# Mutating a minibinder against a bacterial Tc1-like transposase protein

The target is a bacterial Tc1-like transposase DDE domain-containing protein.

Target sequence: MGLDNVDVWFQDEARFGQQNTTTRLWAKRGSRPRAVKQQQFEYAYLFGSACPARGIGEALVVPWVNKDIMVEHLKQISAVTEKGRHAVVIMDGAGWHTDDIAEQFSNVSIIKLPPYSPELNPIEQVWSWLRQHYLANQSFTDYQDIVSKVCTAWNRFLERADRVTQKCTRDWIDLIS

Starting minibinder: MITKKSEILDYESFAISGKKYRFILVQYRDENGKKKVLRVDTGDMTLEEYKKRQDEVLKELKQ

Modelled complex:
Amino acid sequence: MGLDNVDVWFQDEARFGQQNTTTRLWAKRGSRPRAVKQQQFEYAYLFGSACPARGIGEALVVPWVNKDIMVEHLKQISAVTEKGRHAVVIMDGAGWHTDDIAEQFSNVSIIKLPPYSPELNPIEQVWSWLRQHYLANQSFTDYQDIVSKVCTAWNRFLERADRVTQKCTRDWIDLIS
Amino acid sequence: MITKKSEILDYESFAISGKKYRFILVQYRDENGKKKVLRVDTGDMTLEEYKKRQDEVLKELKQ
Repeated sequence: MGLDNVDVWFQDEARFGQQNTTTRLWAKRGSRPRAVKQQQFEYAYLFGSACPARGIGEALVVPWVNKDIMVEHLKQISAVTEKGRHAVVIMDGAGWHTDDIAEQFSNVSIIKLPPYSPELNPIEQVWSWLRQHYLANQSFTDYQDIVSKVCTAWNRFLERADRVTQKCTRDWIDLIS
Repeated sequence: MITKKSEILDYESFAISGKKYRFILVQYRDENGKKKVLRVDTGDMTLEEYKKRQDEVLKELKQ
């Protein structure tokens, strides 16, 4: 089986919110251990996938991560995969067991990368791009602000299909055929 | 399933499909306290249509 009928997607999750701002460290004397976390909606999670050959991506922005959310994300990828093609979703191997969730999809399979292999998954460079270009000097006021800014940043990244292809193409994909 | 005993968690979830907004995820706790997700398919929408639809869905589910 060759890669002629396969769409390769790179997937990862990133967290955005209060922990991504640097401004609270000198606001309180001796508060550094307590200032690590705020309790209410301090974070939003971005489930993001990019298909470099097509120059497209799919995303969810959600307040929690769990297996049900990953299933919804895989539904996004399944739905945009053209008839007669198969999506191979490459993700890191950390976290929850995800192999069996792809079994419900006739056109989606998961490949887990070995641990400590960030160079194999370009989506980390997408996170860096979002943070550097749209989020680096931002403070977030609340959960809705996090979601709005993350959605905007993601859509800005996707505005250029050539950017998606440029950032996310990896030569090693050709070697697994 | 969402029932009258479910707690809607006022969290907004955004689903993006190639610049289009195609479904709403509603996060809730069921009657046993377990976190669940309801998917509401919307068809292709602009961002403004999606925000309006999301607000409508959340208000309907909280009633």

All structures and binding changes here are computed predictions, unconfirmed by measurement.

## F14Y+R39E

F14Y+R39E ranks far worse than the starting design. Originally, binder Phe14 lies against target Val147 and Cys151, and binder Arg39 forms a salt bridge with target Glu72. The mutant cannot be placed reliably, but facing Glu72 with another carboxylate is a plausible liability.

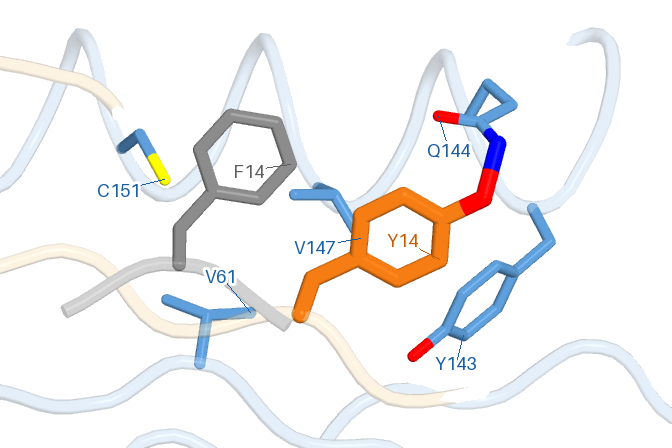
F14Y, with the old side chain gray, the new one orange, and target Val61, Tyr143, Gln144, Val147 and Cys151 blue. Only one of the repeated predictions is pictured each time, with dashes for its possible hydrogen bonds; a bond that most other predictions lack is treated as absent in the text.

## S13Y

Computed binding goes down with S13Y. Binder Ser13 is a loop residue that only grazes target Val61, Val62 and Pro63. There may be too little room for a ring, although the mutant's geometry is too uncertain to show a clash.

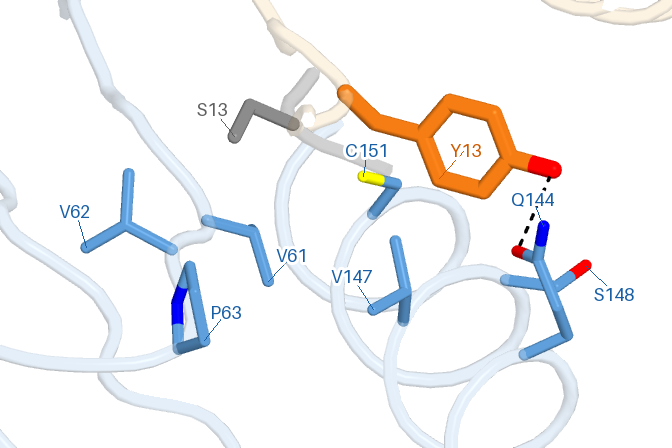
S13Y beside target Val61, Val62, Pro63 and Val147.

## E12D+F23L

E12D+F23L underperforms in silico. Binder Glu12, in a loop, hydrogen-bonds to target Gln144, while Phe23 on the binder's second strand covers target Leu60 and Gln76. Both replacements are smaller and might fall short of these partners, but no dependable model confirms this.

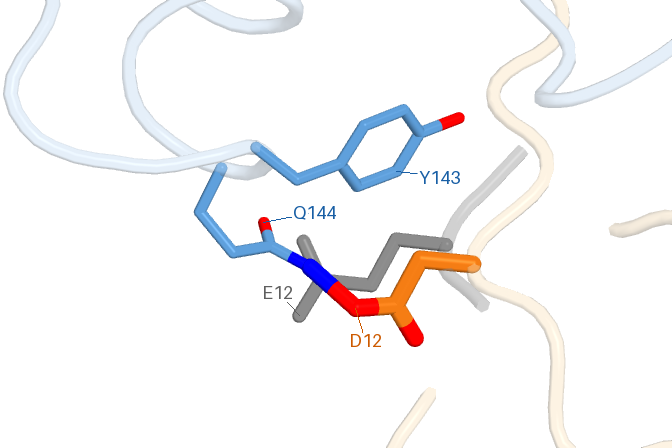
E12D with target Tyr143 and Gln144.

## S13H+V37I

S13H+V37I is predicted to impair binding. It puts another ring at binder position 13 and enlarges Val37, a third-strand residue touching target Ile69. The new contacts are unresolved; the resemblance to S13Y makes histidine the likelier suspect.

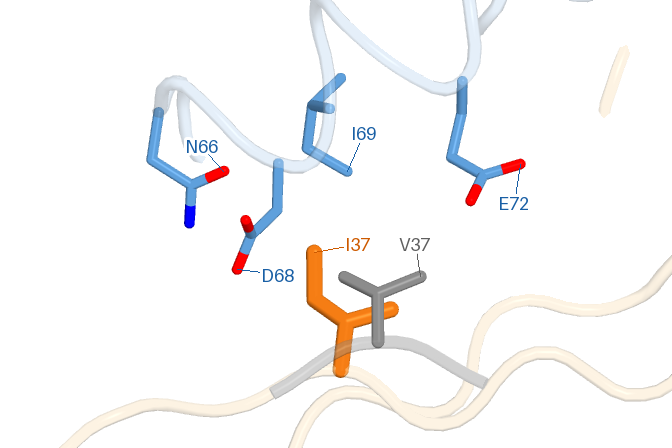
V37I near target Asn66, Asp68, Ile69 and Glu72.

## K19Q+L25I

With K19Q+L25I, computed binding drops sharply. The binder's loop residue Lys19 rests against target Leu158 and Glu159, and its second-strand Leu25 against target Leu60 and Glu72. Losing a positive charge near Glu159 could matter, as could moving the branch point of residue 25. With no trustworthy placement, both possibilities stay open.

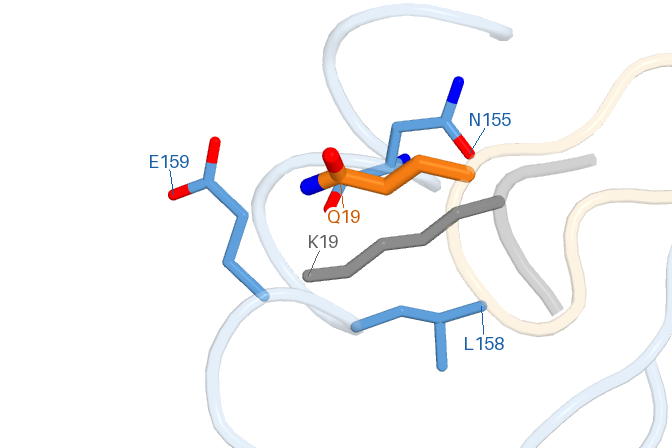
K19Q, overlaid on the incumbent's pose, with target Asn155, Leu158 and Glu159.

## F14L+L25Y

The F14L+L25Y mutant ranks worse, leaving the starting design as the incumbent. It removes a ring from beside target Val147 and Cys151 and adds one beside target Leu60 and Glu72. Either change of shape could disturb packing, but how this mutant sits is unclear.

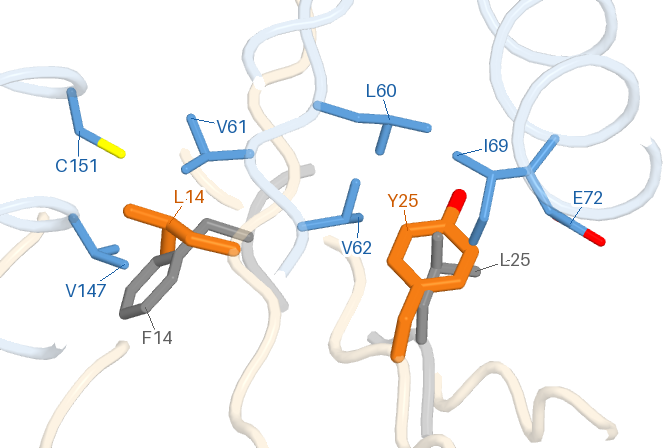
F14L+L25Y with target Leu60, Glu72, Val147 and Cys151.

## Q27F+K35F

Q27F+K35F ranks better and becomes the incumbent. On the binder's second strand, Gln27 touches target Pro63 and Trp64; Phe27 keeps both and adds target Val62 and Ile69. On the third strand, Phe35 retains the lysine's contact with target Trp64 and reaches target Asp68. A phenyl ring probably suits the nonpolar patch around Pro63 better than an amide does, though this pair alone cannot apportion the gain.

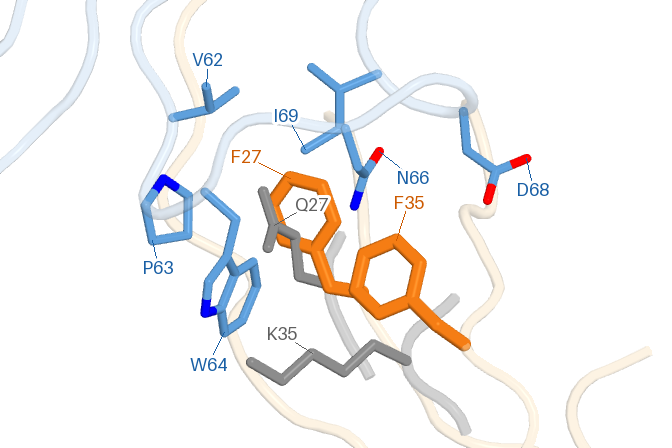
Q27F+K35F with target Val62, Pro63, Trp64, Asp68 and Ile69.

## G18M+F27V

G18M+F27V is predicted to impair binding severely. Binder Gly18 lies in a loop that just brushes target Gly57, Asn155 and Leu158, and methionine adds bulk while restricting the backbone. Valine at binder position 27 offers much less surface to the patch that phenylalanine covers. Both could be costly, but the mutant yields no convincing complex.

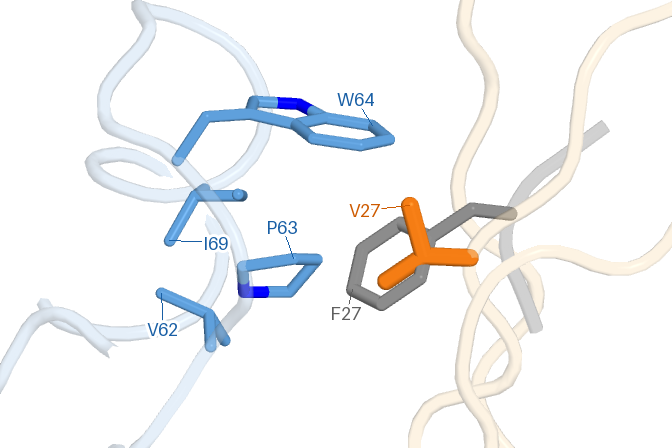
F27V opposite target Val62, Pro63, Trp64 and Ile69.

## E12I+R39M

E12I+R39M ranks far below the incumbent. Isoleucine cannot reproduce the side-chain hydrogen bond from binder Glu12 to target Gln144, nor methionine the salt bridge from binder Arg39 to target Glu72. Lost polar pairing is a reasonable inference from the chemistry, since the modelled arrangement is unreliable.

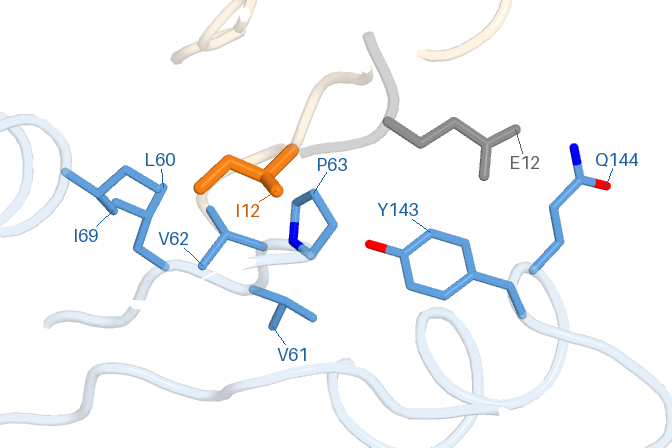
E12I, superposed on the incumbent's pose, with target residues including Tyr143 and Gln144.

## F14Y+V37I

Computed binding goes up with F14Y+V37I, and both mutations are carried forward. Tyr14, on the binder's first strand, preserves the backbone hydrogen bond with target Val61 and the packing against target Val147 and Cys151, and adds a hydrogen bond to target Gln144. Binder Val37 touches target Glu72 in the incumbent, whereas the larger Ile37 spans Asp68, Ile69 and Glu72 on that helix.

Either could supply the gain. Their earlier poor showings now point toward their companions, R39E and S13H, although the background has also changed.

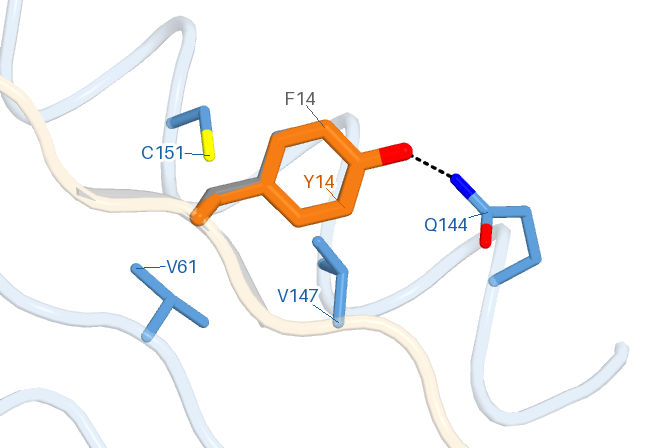
F14Y with target Val61, Gln144, Val147 and Cys151.

## E12R+I16A

E12R+I16A underperforms the new incumbent in silico. On the binder's first strand, Ala16 keeps the backbone pairing with target Ala59 but gives up isoleucine's packing against target Ala59, Cys151 and Trp154. Binder Arg12 gains a backbone hydrogen bond to target Tyr143 and touches target Gln144 without hydrogen-bonding to it. Binder Lys19 also leaves target Glu159. Uncovering the hydrophobic patch looks costly, but it is one of several losses.

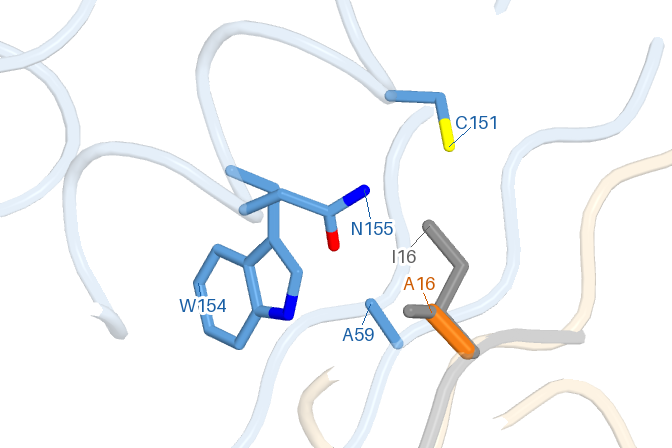
I16A with target Ala59, Cys151, Trp154 and Asn155.

## Y14H+F23Y

Y14H+F23Y lowers computed binding. Binder His14 maintains the backbone pairing and packing but lacks the hydrogen bond to target Gln144. Binder Tyr23 stays on target Gln76 while losing target Leu60, and the salt bridge from binder Arg39 to target Glu72 disappears. The added hydroxyl may displace ring 23 from its nonpolar partner, though histidine could share the responsibility.

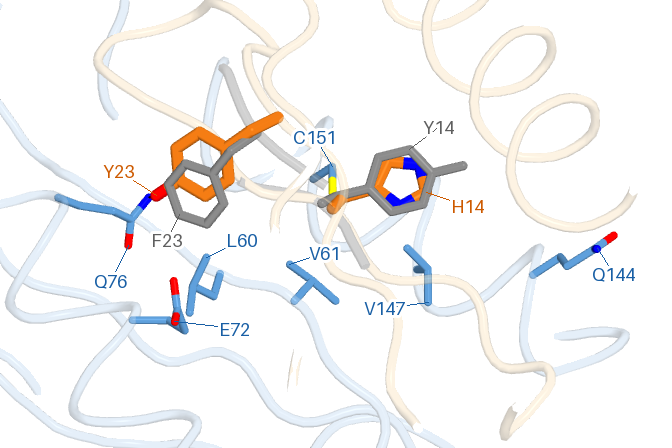
Y14H+F23Y with target Leu60, Glu72, Gln76, Gln144, Val147 and Cys151.

## F35R

F35R outperforms the incumbent in silico and is kept. Binder Arg35 lies against target Trp64, just as Phe35 does. Elsewhere, binder Phe23 gains target Glu72, while binder Arg39 approaches the like-charged target Lys75. Binder Lys19, Phe27 and Ile37 lose target Glu159, Ile69 and Glu72, respectively.

These contacts do not readily explain the gain. Arginine can interact favorably with a tryptophan ring, and target Asp68 is nearby, but the model shows no salt bridge there.

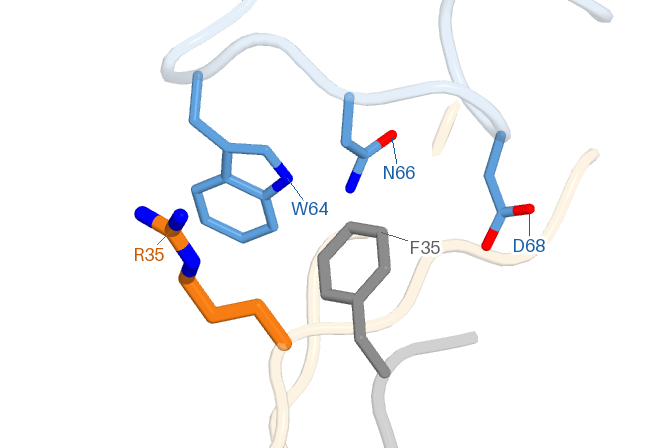
F35R beside target Trp64, Asn66 and Asp68.

## F27V

On its own, F27V sends computed binding steeply down. Binder Phe27 covers target Val62, Pro63 and Trp64, whereas valine reaches only Trp64. A new backbone hydrogen bond from binder Ile16 to target Gln76 and renewed contact between binder Lys19 and target Glu159 do not compensate. This isolates position 27, suggesting that the ring's broad coverage matters and that valine alone could account for the G18M+F27V result.

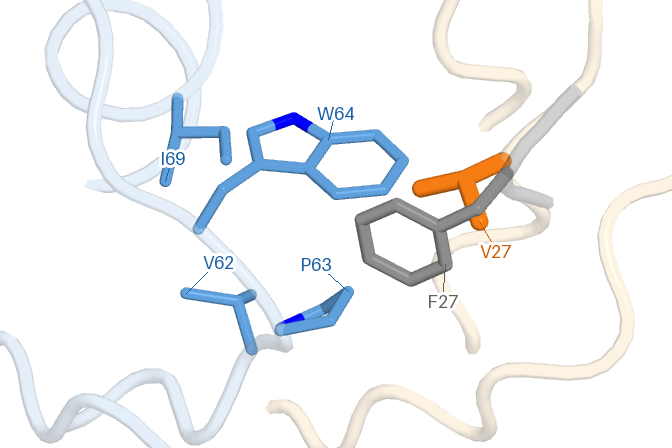
F27V with target Val62, Pro63, Trp64 and Ile69.

## S13D+Y14I

S13D+Y14I ranks far worse. The contacts hardly show why: binder Ile14 keeps the backbone bond with target Val61 and the packing against target Val147 and Cys151, and binder residue 13 loses only a glancing touch of target Val62. Aspartate may be poorly solvated beside this nonpolar stretch, or β-branched isoleucine may fit less well than a ring.

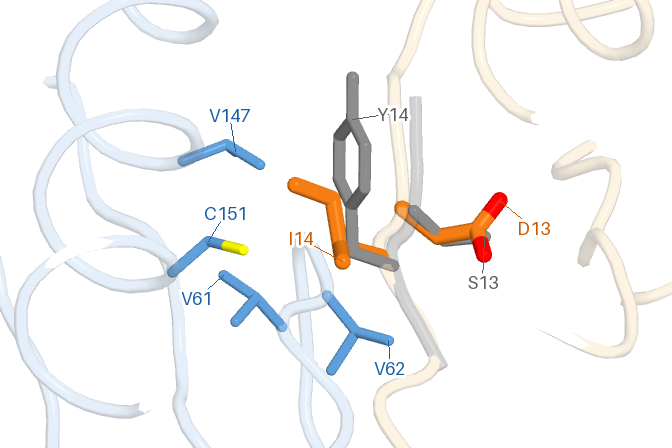
S13D+Y14I with target Val61, Val62, Val147 and Cys151.

## Y14M+R35Y

Y14M+R35Y ranks about level with the incumbent and is not adopted. Binder Met14 retains tyrosine's contacts and adds packing against target Val61, while binder Tyr35 stays on target Trp64. Binder Asp10 and Ile16 gain backbone hydrogen bonds to target Gln144 and Gln76, respectively. Both mutations may be tolerated, or their effects may cancel.

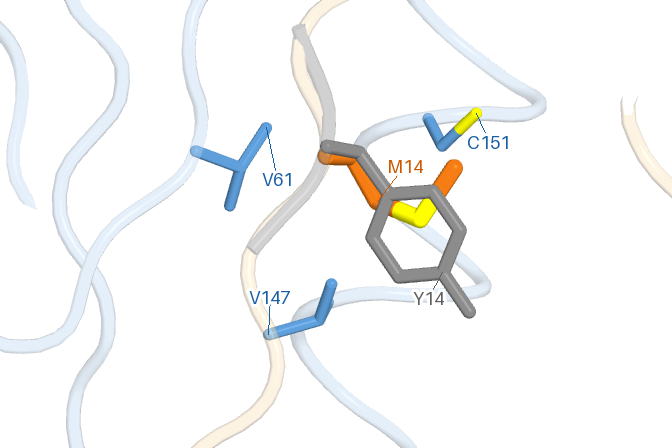
Y14M with target Val61, Val147 and Cys151.

## The final design and what the predictions favor

The best design carries F14Y+Q27F+K35R+V37I and ranks far better than the start.

Final sequence: MITKKSEILDYESYAISGKKYRFILVFYRDENGKRKILRVDTGDMTLEEYKKRQDEVLKELKQ

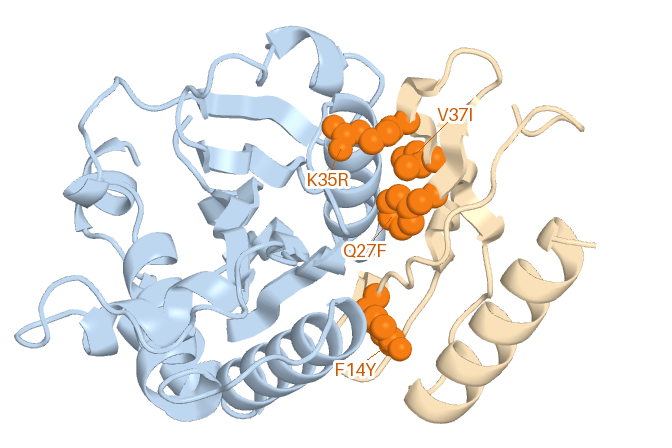
The final complex, with the target pale blue, the binder pale orange and side chains that differ from the start as orange spheres.

The predictions favor a binder whose first strand pairs with target Val61 and Ala59 through the backbones of residues 14 and 16. Position 14 suits a large, mostly nonpolar side chain over target Val147 and Cys151. Tyrosine serves, although its hydrogen bond to target Gln144 is absent from the final model, and methionine may also do. Isoleucine at binder position 16 extends this packing to target Trp154.

The clearest preference is for phenylalanine at binder position 27, covering target Val62, Pro63 and Trp64. Nearby, arginine is favored over phenylalanine at 35, and isoleucine at 37 fits against target Asp68 and Ile69. The best design also keeps binder Phe23 and Leu25 on target Leu60, binder Glu12 paired with target Gln144, and binder Arg39 paired with target Glu72.

Single mutants argue against shrinking binder residue 27 to valine or putting tyrosine at 13, where every mutant replacing serine ranks lower. Less directly, the double mutants caution against trimming binder Ile16, reshaping Phe23 or Leu25, and giving up the polar pairings of Glu12 and Arg39.